Student: The target is a RICIN domain-containing protein, and the site is mostly strands, with greasy side chains lying among charged and polar groups. How does a nanobody cover the greasy parts while giving the polar ones partners to replace water?

The target sequence is: WPDNGKSNQHWAFQSTGDGYHTITCVGSGKVLDVAGSSTADGAPVVQSIADGRASQQWQLRPQTGGEFALANRNSGKVLDVKGGSTADGVALIQYRDVGSSNQRWTFQRVTG

The starting nanobody is: DVQLVESGGGLVQPGGSLRLSCAASGRSISDLASGWFRQAPGKAREFVVAIYEDGSTLDAVSLEGRFTISRDNAKNTVYLQINSLRPEDTAVYYCASWDLSGRYRITGGGGSIYWGQGTLVTVSS

Modelled complex:
Amino acid sequence: WPDNGKSNQHWAFQSTGDGYHTITCVGSGKVLDVAGSSTADGAPVVQSIADGRASQQWQLRPQTGGEFALANRNSGKVLDVKGGSTADGVALIQYRDVGSSNQRWTFQRVTG
Amino acid sequence: DVQLVESGGGLVQPGGSLRLSCAASGRSISDLASGWFRQAPGKAREFVVAIYEDGSTLDAVSLEGRFTISRDNAKNTVYLQINSLRPEDTAVYYCASWDLSGRYRITGGGGSIYWGQGTLVTVSS
Repeated sequence: WPDNGKSNQHWAFQSTGDGYHTITCVGSGKVLDVAGSSTADGAPVVQSIADGRASQQWQLRPQTGGEFALANRNSGKVLDVKGGSTADGVALIQYRDVGSSNQRWTFQRVTG
Repeated sequence: DVQLVESGGGLVQPGGSLRLSCAASGRSISDLASGWFRQAPGKAREFVVAIYEDGSTLDAVSLEGRFTISRDNAKNTVYLQINSLRPEDTAVYYCASWDLSGRYRITGGGGSIYWGQGTLVTVSS
């Protein structure tokens, strides 16, 4: 989801081991997850109450140019912007890693 | 700010081994994830191996375990051990670090990785 500068668009990482992290939305206290713990391409990424399951754990895989892919522990698939859209509010999904720009992410530290 | 300085590159023969060093300053590497990338002549920079803040590692599948990352927190230094060197390993090797603490915006642009200036490894007979 594009950042609008409010705290509910900020994310925090917490290590869960083996290079994986939960990704918490600061505003809601919920973590990024895959609906129904699906392993399918196109499965929606949602926010869920943290419960330790593998679909809530993501590995930050460095790419060229300072970007990351975010690989789901349960499925091995990466966080993807559905349809390659740049519009705000576009749905997030998991999808097989094809190297496209809509599967690549950077992190900007929030001060304060 | 993190400053990274690589060393240990040079000319080696095929089948040999080499250890690269990446001295960090400005921050402790115990709080960072770190990794190595390489760029062969005429090719894009590629990921080699990473070590996360919890000590776990990720390596590029195509390199088949010939590359081992480690760190020495007391010396604030990250290492790359390269074994069974092949001519296709000839490249500039870059150290990199990234910080996963704190709060972040997740965006589609701009880098959060600190880079070294690189050290050249040449593998030839």

Tutor: We can compare each mutant with the incumbent, the best design so far. All structures and outcomes here are computed predictions, not laboratory measurements. Numbering runs sequentially along each chain and follows no antibody scheme.

Student: Would G108S, in the binder's CDR3 loop, make it bind any differently?

Tutor: No, predicted binding is essentially the same, so the starting design stays. The glycine only grazes target T106, and the serine finds no lasting partner for its hydroxyl.

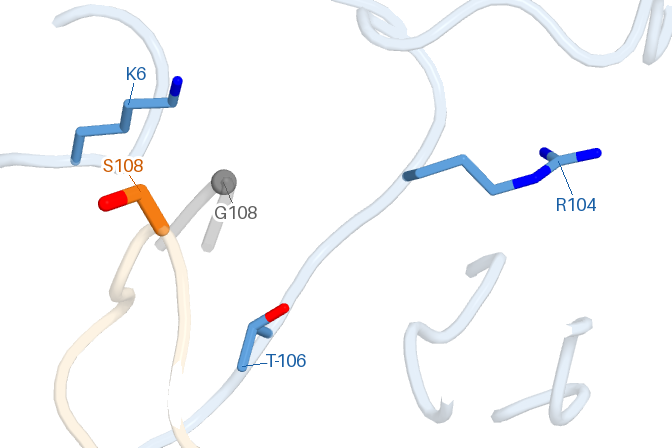
G108S near target K6, R104 and T106, with the old side chain gray, the new one orange and target residues blue. In every panel, a dashed line is a polar contact in that particular model; a bond that most other predictions lack is treated as absent in the text.

Student: Is the G108L mutant worse at binding than the incumbent?

Tutor: No, it is predicted to be far better and becomes the incumbent. Leucine rests against target V81, N102 and W105, which glycine leaves untouched. Covering this largely nonpolar patch probably outweighs the loss of a backbone hydrogen bond from binder T107 to target T106.

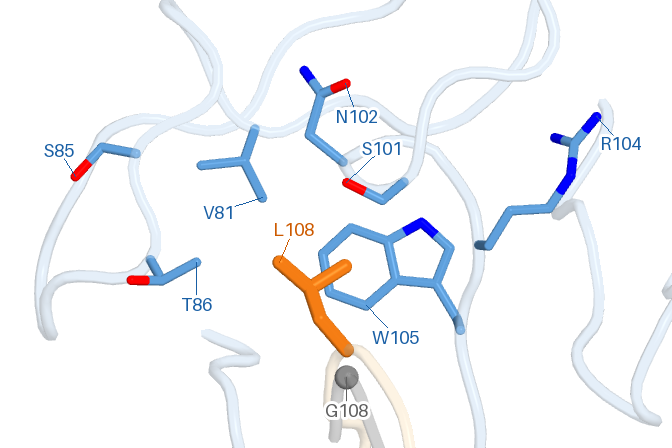
G108L with target V81, N102 and W105.

Student: Explain briefly how Y104V, also in CDR3, changes binding.

Tutor: It leaves modelled binding about as it is, and is not kept. Valine gives up tyrosine's hydrogen bond to target R109, but preserves the backbone bond to target W11 and the packing against target F13, F107, Q108 and R109. It also leans on W11. The ring and hydroxyl appear dispensable.

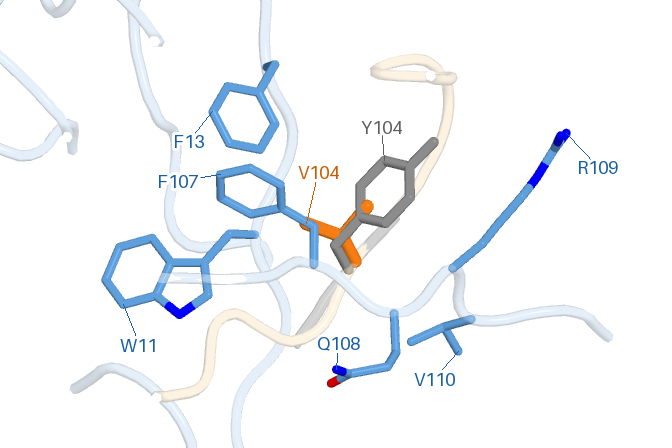
Y104V among target W11, F13, F107 and R109.

Student: Does S101W+G109Q, a pair in CDR3, bind less well than the incumbent?

Tutor: Yes, far less well in the prediction. Binder position 101 still only brushes target R109, and position 109 keeps its backbone bond to target T106, while binder L108 loses touch with target N102. The added bulk gains nothing, but these contacts explain neither the size of the drop nor which mutation causes it.

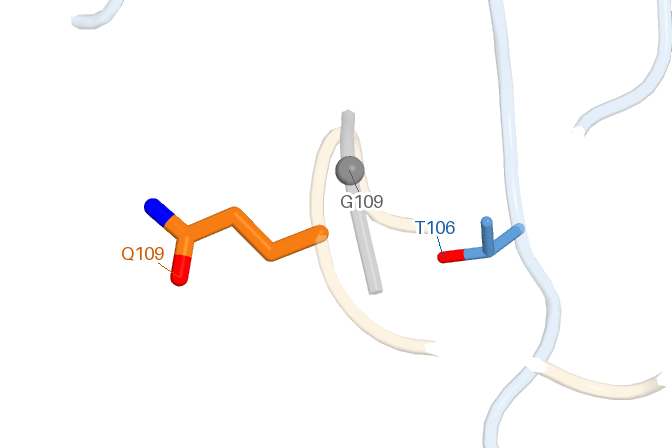
G109Q beside target T106.

Student: True or false: with L100F+G111S in CDR3, the binder no longer binds as well.

Tutor: True, computed binding is far weaker. Binder L100 sits against target F13, H21 and L60, and phenylalanine trades H21 for target F68 and F107. Binder S111, like the glycine, only skims the surface. In the binder's CDR2, E53 and D54 lose hydrogen bonds to target H21 and G19. The ring may displace its neighbors, although the serine could share the blame.

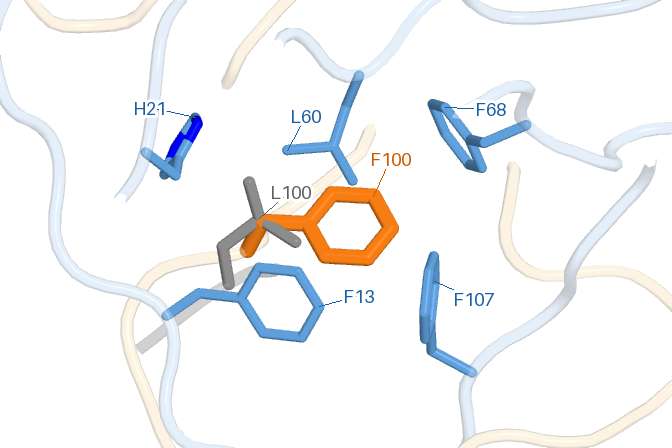
L100F among target F13, H21, L60, F68 and F107.

Student: Which direction does binding move with L108I?

Tutor: Downward, by prediction. Leucine's packing against target V81, N102 and W105 gives way to glancing contacts with target N4, R104 and T106. Isoleucine is just as greasy but branches next to the backbone, which suggests that shape matters here.

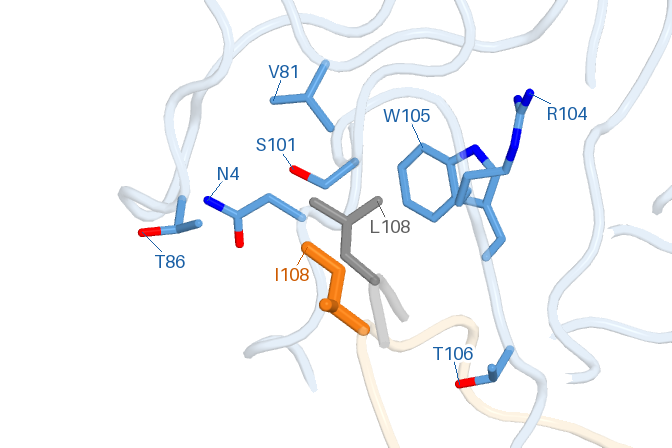
L108I with target N4, V81, R104, W105 and T106.

Student: Would D99N, in CDR3, leave the binder binding any differently?

Tutor: Yes, it is expected to bind far more weakly. Binder D99 forms a salt bridge with target R109, and with asparagine the binder cannot be placed reliably. The two side chains are nearly the same size, so the missing negative charge is the likely cause.

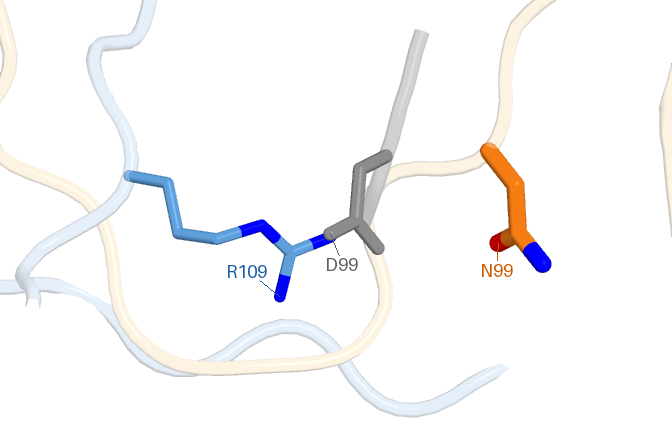
D99N beside target R109.

Student: Is L100M a worse binder than the incumbent?

Tutor: Yes, far worse in the prediction. Methionine keeps leucine's contacts with target F13 and L60 but lets go of target H21, as phenylalanine does. A compact, branched side chain may fill this spot better than a flexible one.

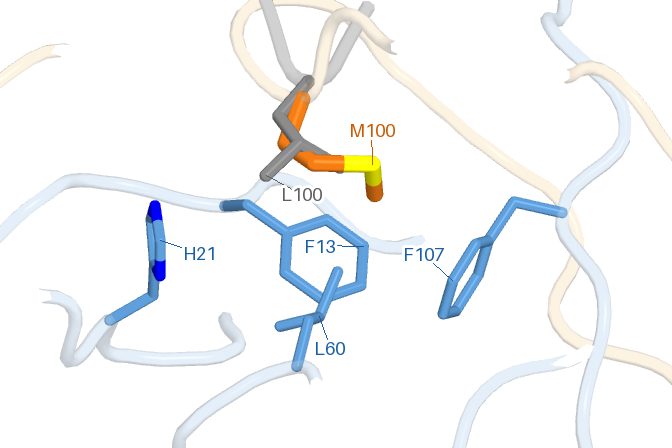
L100M among target F13, H21, L60 and F107.

Student: What does the CDR3 pair Y104L+R105G do to binding?

Tutor: It erodes predicted binding. The two positions keep their backbone bonds to target W11 and Q108, but leucine lacks tyrosine's packing against target Q108 and its hydrogen bond to target R109. Binder L100 also parts from target F13. Glycine might loosen the loop, though the two effects cannot be separated.

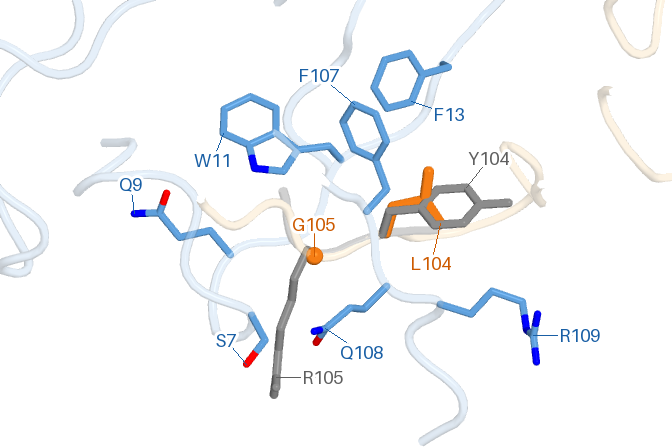
Y104L+R105G with target W11, F13, Q108 and R109.

Student: Does E53R, in CDR2, bind less well than the incumbent?

Tutor: Yes, it is modelled as binding far less well. Glutamate hydrogen-bonds to target H21, whereas arginine finds no stable contact. A longer, positive hydrogen-bond donor presumably cannot stand in for the acceptor, and a new contact between binder framework F37 and target T64 does not compensate.

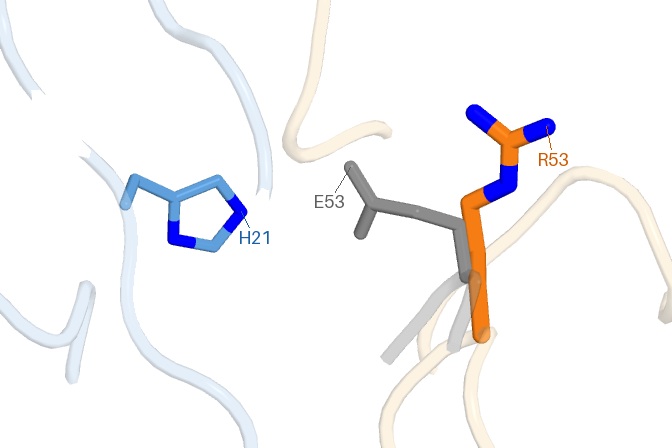
E53R beside target H21.

Student: True or false: I113M, in CDR3, weakens binding.

Tutor: False, predicted binding improves, and the incumbent now carries G108L+I113M. Both side chains lie against target G66 and F68. Unbranched methionine may settle more comfortably on that surface, but the unchanged contacts do not reveal the reason.

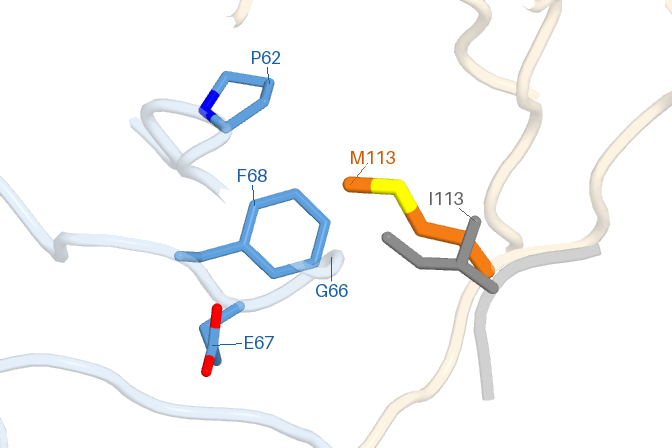
I113M with target P62, G66, E67 and F68.

Student: Which way does binding go with R103E, in CDR3?

Tutor: Nowhere much, as the prediction stays about flat, so the arginine remains. Either residue rests on target V26 and makes a backbone bond with target V110. Neither contact needs a particular charge, which is probably why the reversal is tolerated.

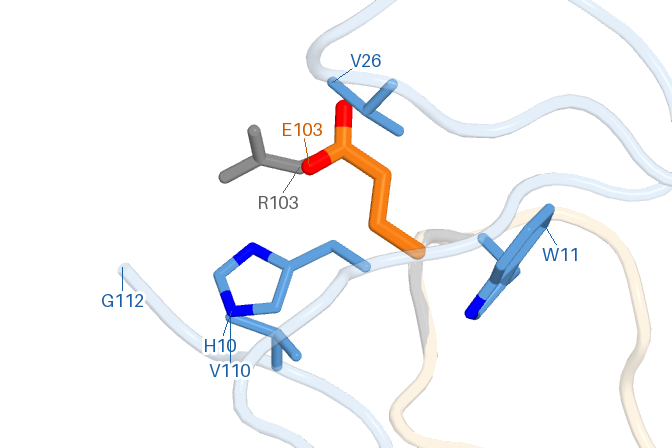
R103E near target V26, V110 and G112.

Student: Would L108Y make any difference to binding?

Tutor: Yes, computed binding is weaker. Tyrosine only brushes target V81, W105 and their surroundings, where leucine nestles in, and binder G109 loses its backbone bond to target R104. The long, flat side chain seems a poor match for the patch.

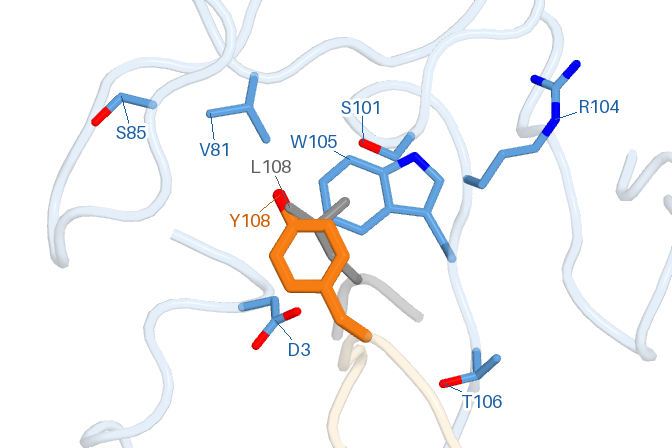
L108Y with target V81, S85, R104 and W105.

Student: Is D54K, in CDR2, worse at binding than the incumbent?

Tutor: Yes, it is predicted to be far worse. Aspartate lies against target G17 and hydrogen-bonds to the backbone of target D18 and G19. With lysine, no trustworthy bound arrangement emerges. A short carboxylate can accept bonds from a loop's backbone amides and lysine cannot, which may explain the loss.

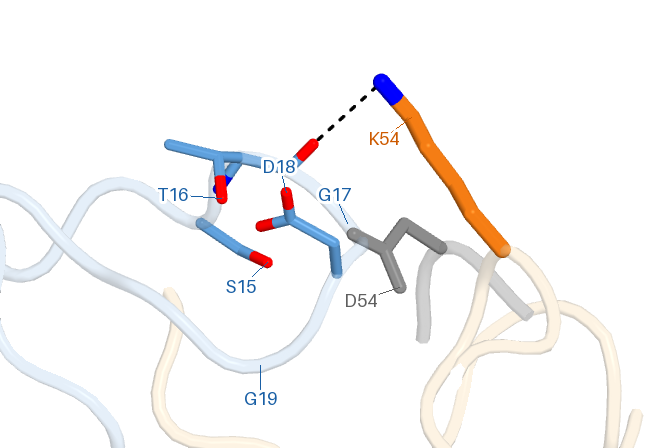
D54K beside target S15, G17, D18 and G19.

Student: How does L58D+Y104K, spanning CDR2 and CDR3, change binding?

Tutor: It sharply erodes expected binding, and the binder's position becomes uncertain. In the incumbent, L58 lies against target Q59 and R61, while Y104 covers target F13, F107, Q108 and R109. Burying a charge at either place could be costly, and lysine would also be near positive R109, but neither mutation is seen alone.

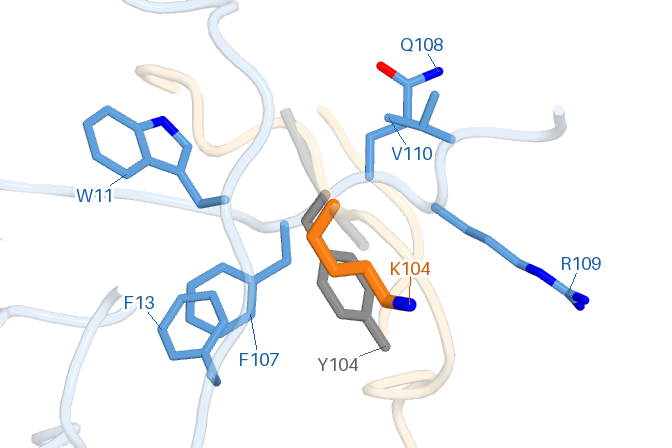
Y104K among target W11, F13, F107 and R109.

Student: Does Y104L+S112H, both in CDR3, bind less well?

Tutor: Yes, less well as modelled. Leucine again lacks the packing against target Q108 and the hydrogen bond to target R109, and binder L100 again leaves target F13. Histidine loses serine's faint contacts around target G66, F68 and F107. Either mutation could be responsible.

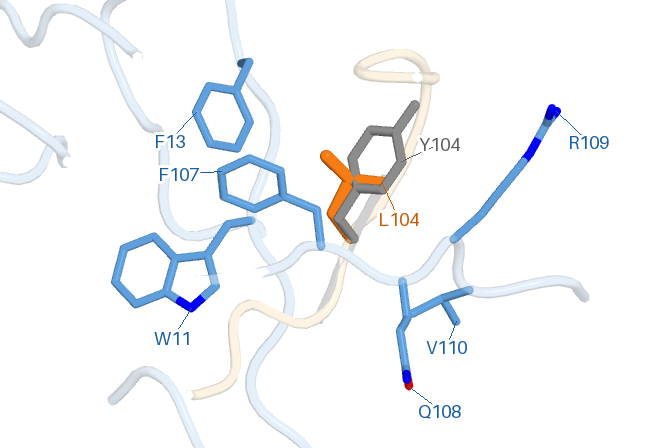
Y104L with target F13, F107, Q108 and R109.

Student: True or false: R103N+L108I no longer binds as well as the incumbent.

Tutor: True, predicted binding falls. Asparagine keeps the backbone bond to target V110 but loses arginine's contact with target V26. Isoleucine retains only target W105 from leucine's patch. Since L108I is unfavorable alone, it plausibly contributes, while the share of R103N is unknown.

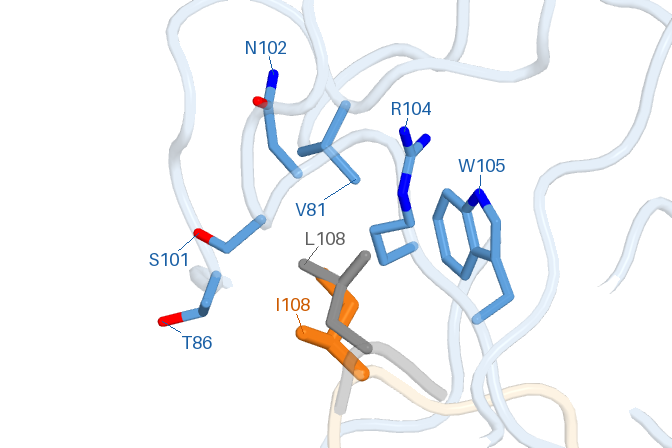
L108I near target V81, N102, R104 and W105.

Student: In which direction does W98M, early in CDR3, move binding?

Tutor: Downward, in the prediction. Tryptophan spans target P62 and F68, while methionine reaches only F68. Nearby, binder L100 loses its packing against target F13 and L60, so the cost may come partly from unsettling that neighbor.

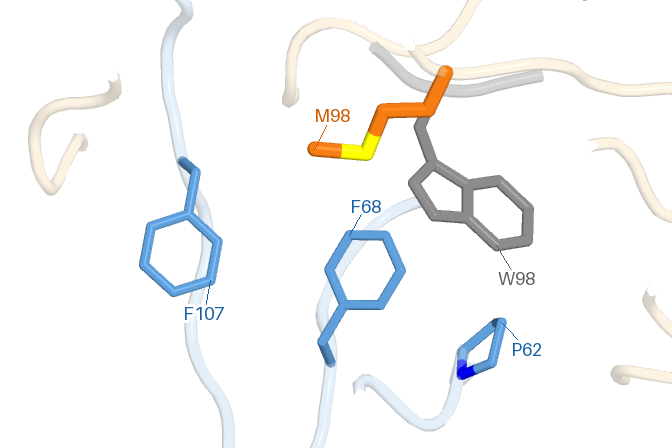
W98M with target P62, F68 and F107.

Student: Would W98L+Y104L bind any differently from the incumbent?

Tutor: Yes, it is predicted to bind more strongly, and both mutations are kept. Binder L98 holds target F68 and exchanges target P62 for F107. Binder L104 keeps the backbone bond to target W11 and packing against target F13 and R109, but gives up tyrosine's other contacts. Target R109 gains packing from binder D99 and a backbone bond from binder S101.

Both replacements for binder W98 lose target P62, so that loss alone cannot explain W98M. Here binder L100 keeps its contacts, which may be the difference. The two leucines may also complement each other around target F107, but the credit belongs to the pair.

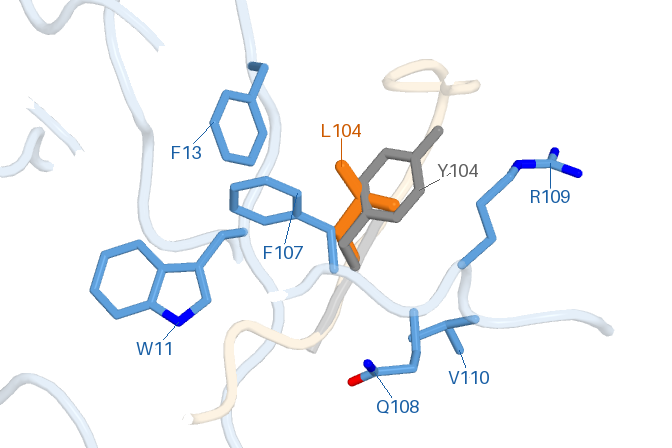
Y104L among target W11, F13, F107 and R109.

Student: Which design comes out best overall?

Tutor: The one carrying W98L+Y104L+G108L+I113M. It is predicted to bind far better than the start, and its interface is modelled with confidence.

Its sequence is: DVQLVESGGGLVQPGGSLRLSCAASGRSISDLASGWFRQAPGKAREFVVAIYEDGSTLDAVSLEGRFTISRDNAKNTVYLQINSLRPEDTAVYYCASLDLSGRLRITLGGGSMYWGQGTLVTVSS

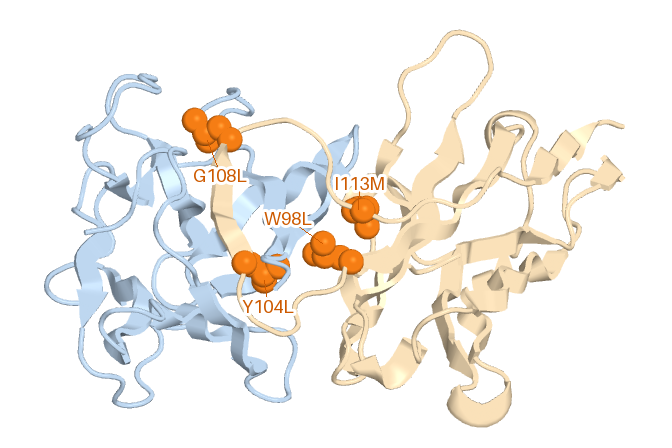
The whole final complex, with the target pale blue, the binder pale orange and the side chains that differ from the start as orange spheres.

Student: So what does this target want from a binder?

Tutor: The predictions favor a CDR3 that pairs its backbone with target W11, T106, Q108 and V110 while laying well-fitted nonpolar side chains on the surface. The clearest gain is leucine at binder 108, against target V81, N102 and W105, where serine adds nothing to glycine and both isoleucine and tyrosine fall short of leucine. They also favor leucine at binder 100, methionine at 113, and leucines together at 98 and 104.

On the polar side, they favor keeping three acidic binder residues: D99 for target R109, E53 for target H21, and D54 for the backbone of target D18 and G19. Binder 103, by contrast, accepts either arginine or glutamate.

The changes to avoid are neutralizing binder D99, making 53 or 54 positive, and replacing L100 with methionine. Charges at binder 58 and 104, and bulk at 101 and 109, also look unfavorable, though that evidence comes only from pairs. At this site, greasiness alone is not enough, and the predictions reward side chains whose shape fits the patch beneath them.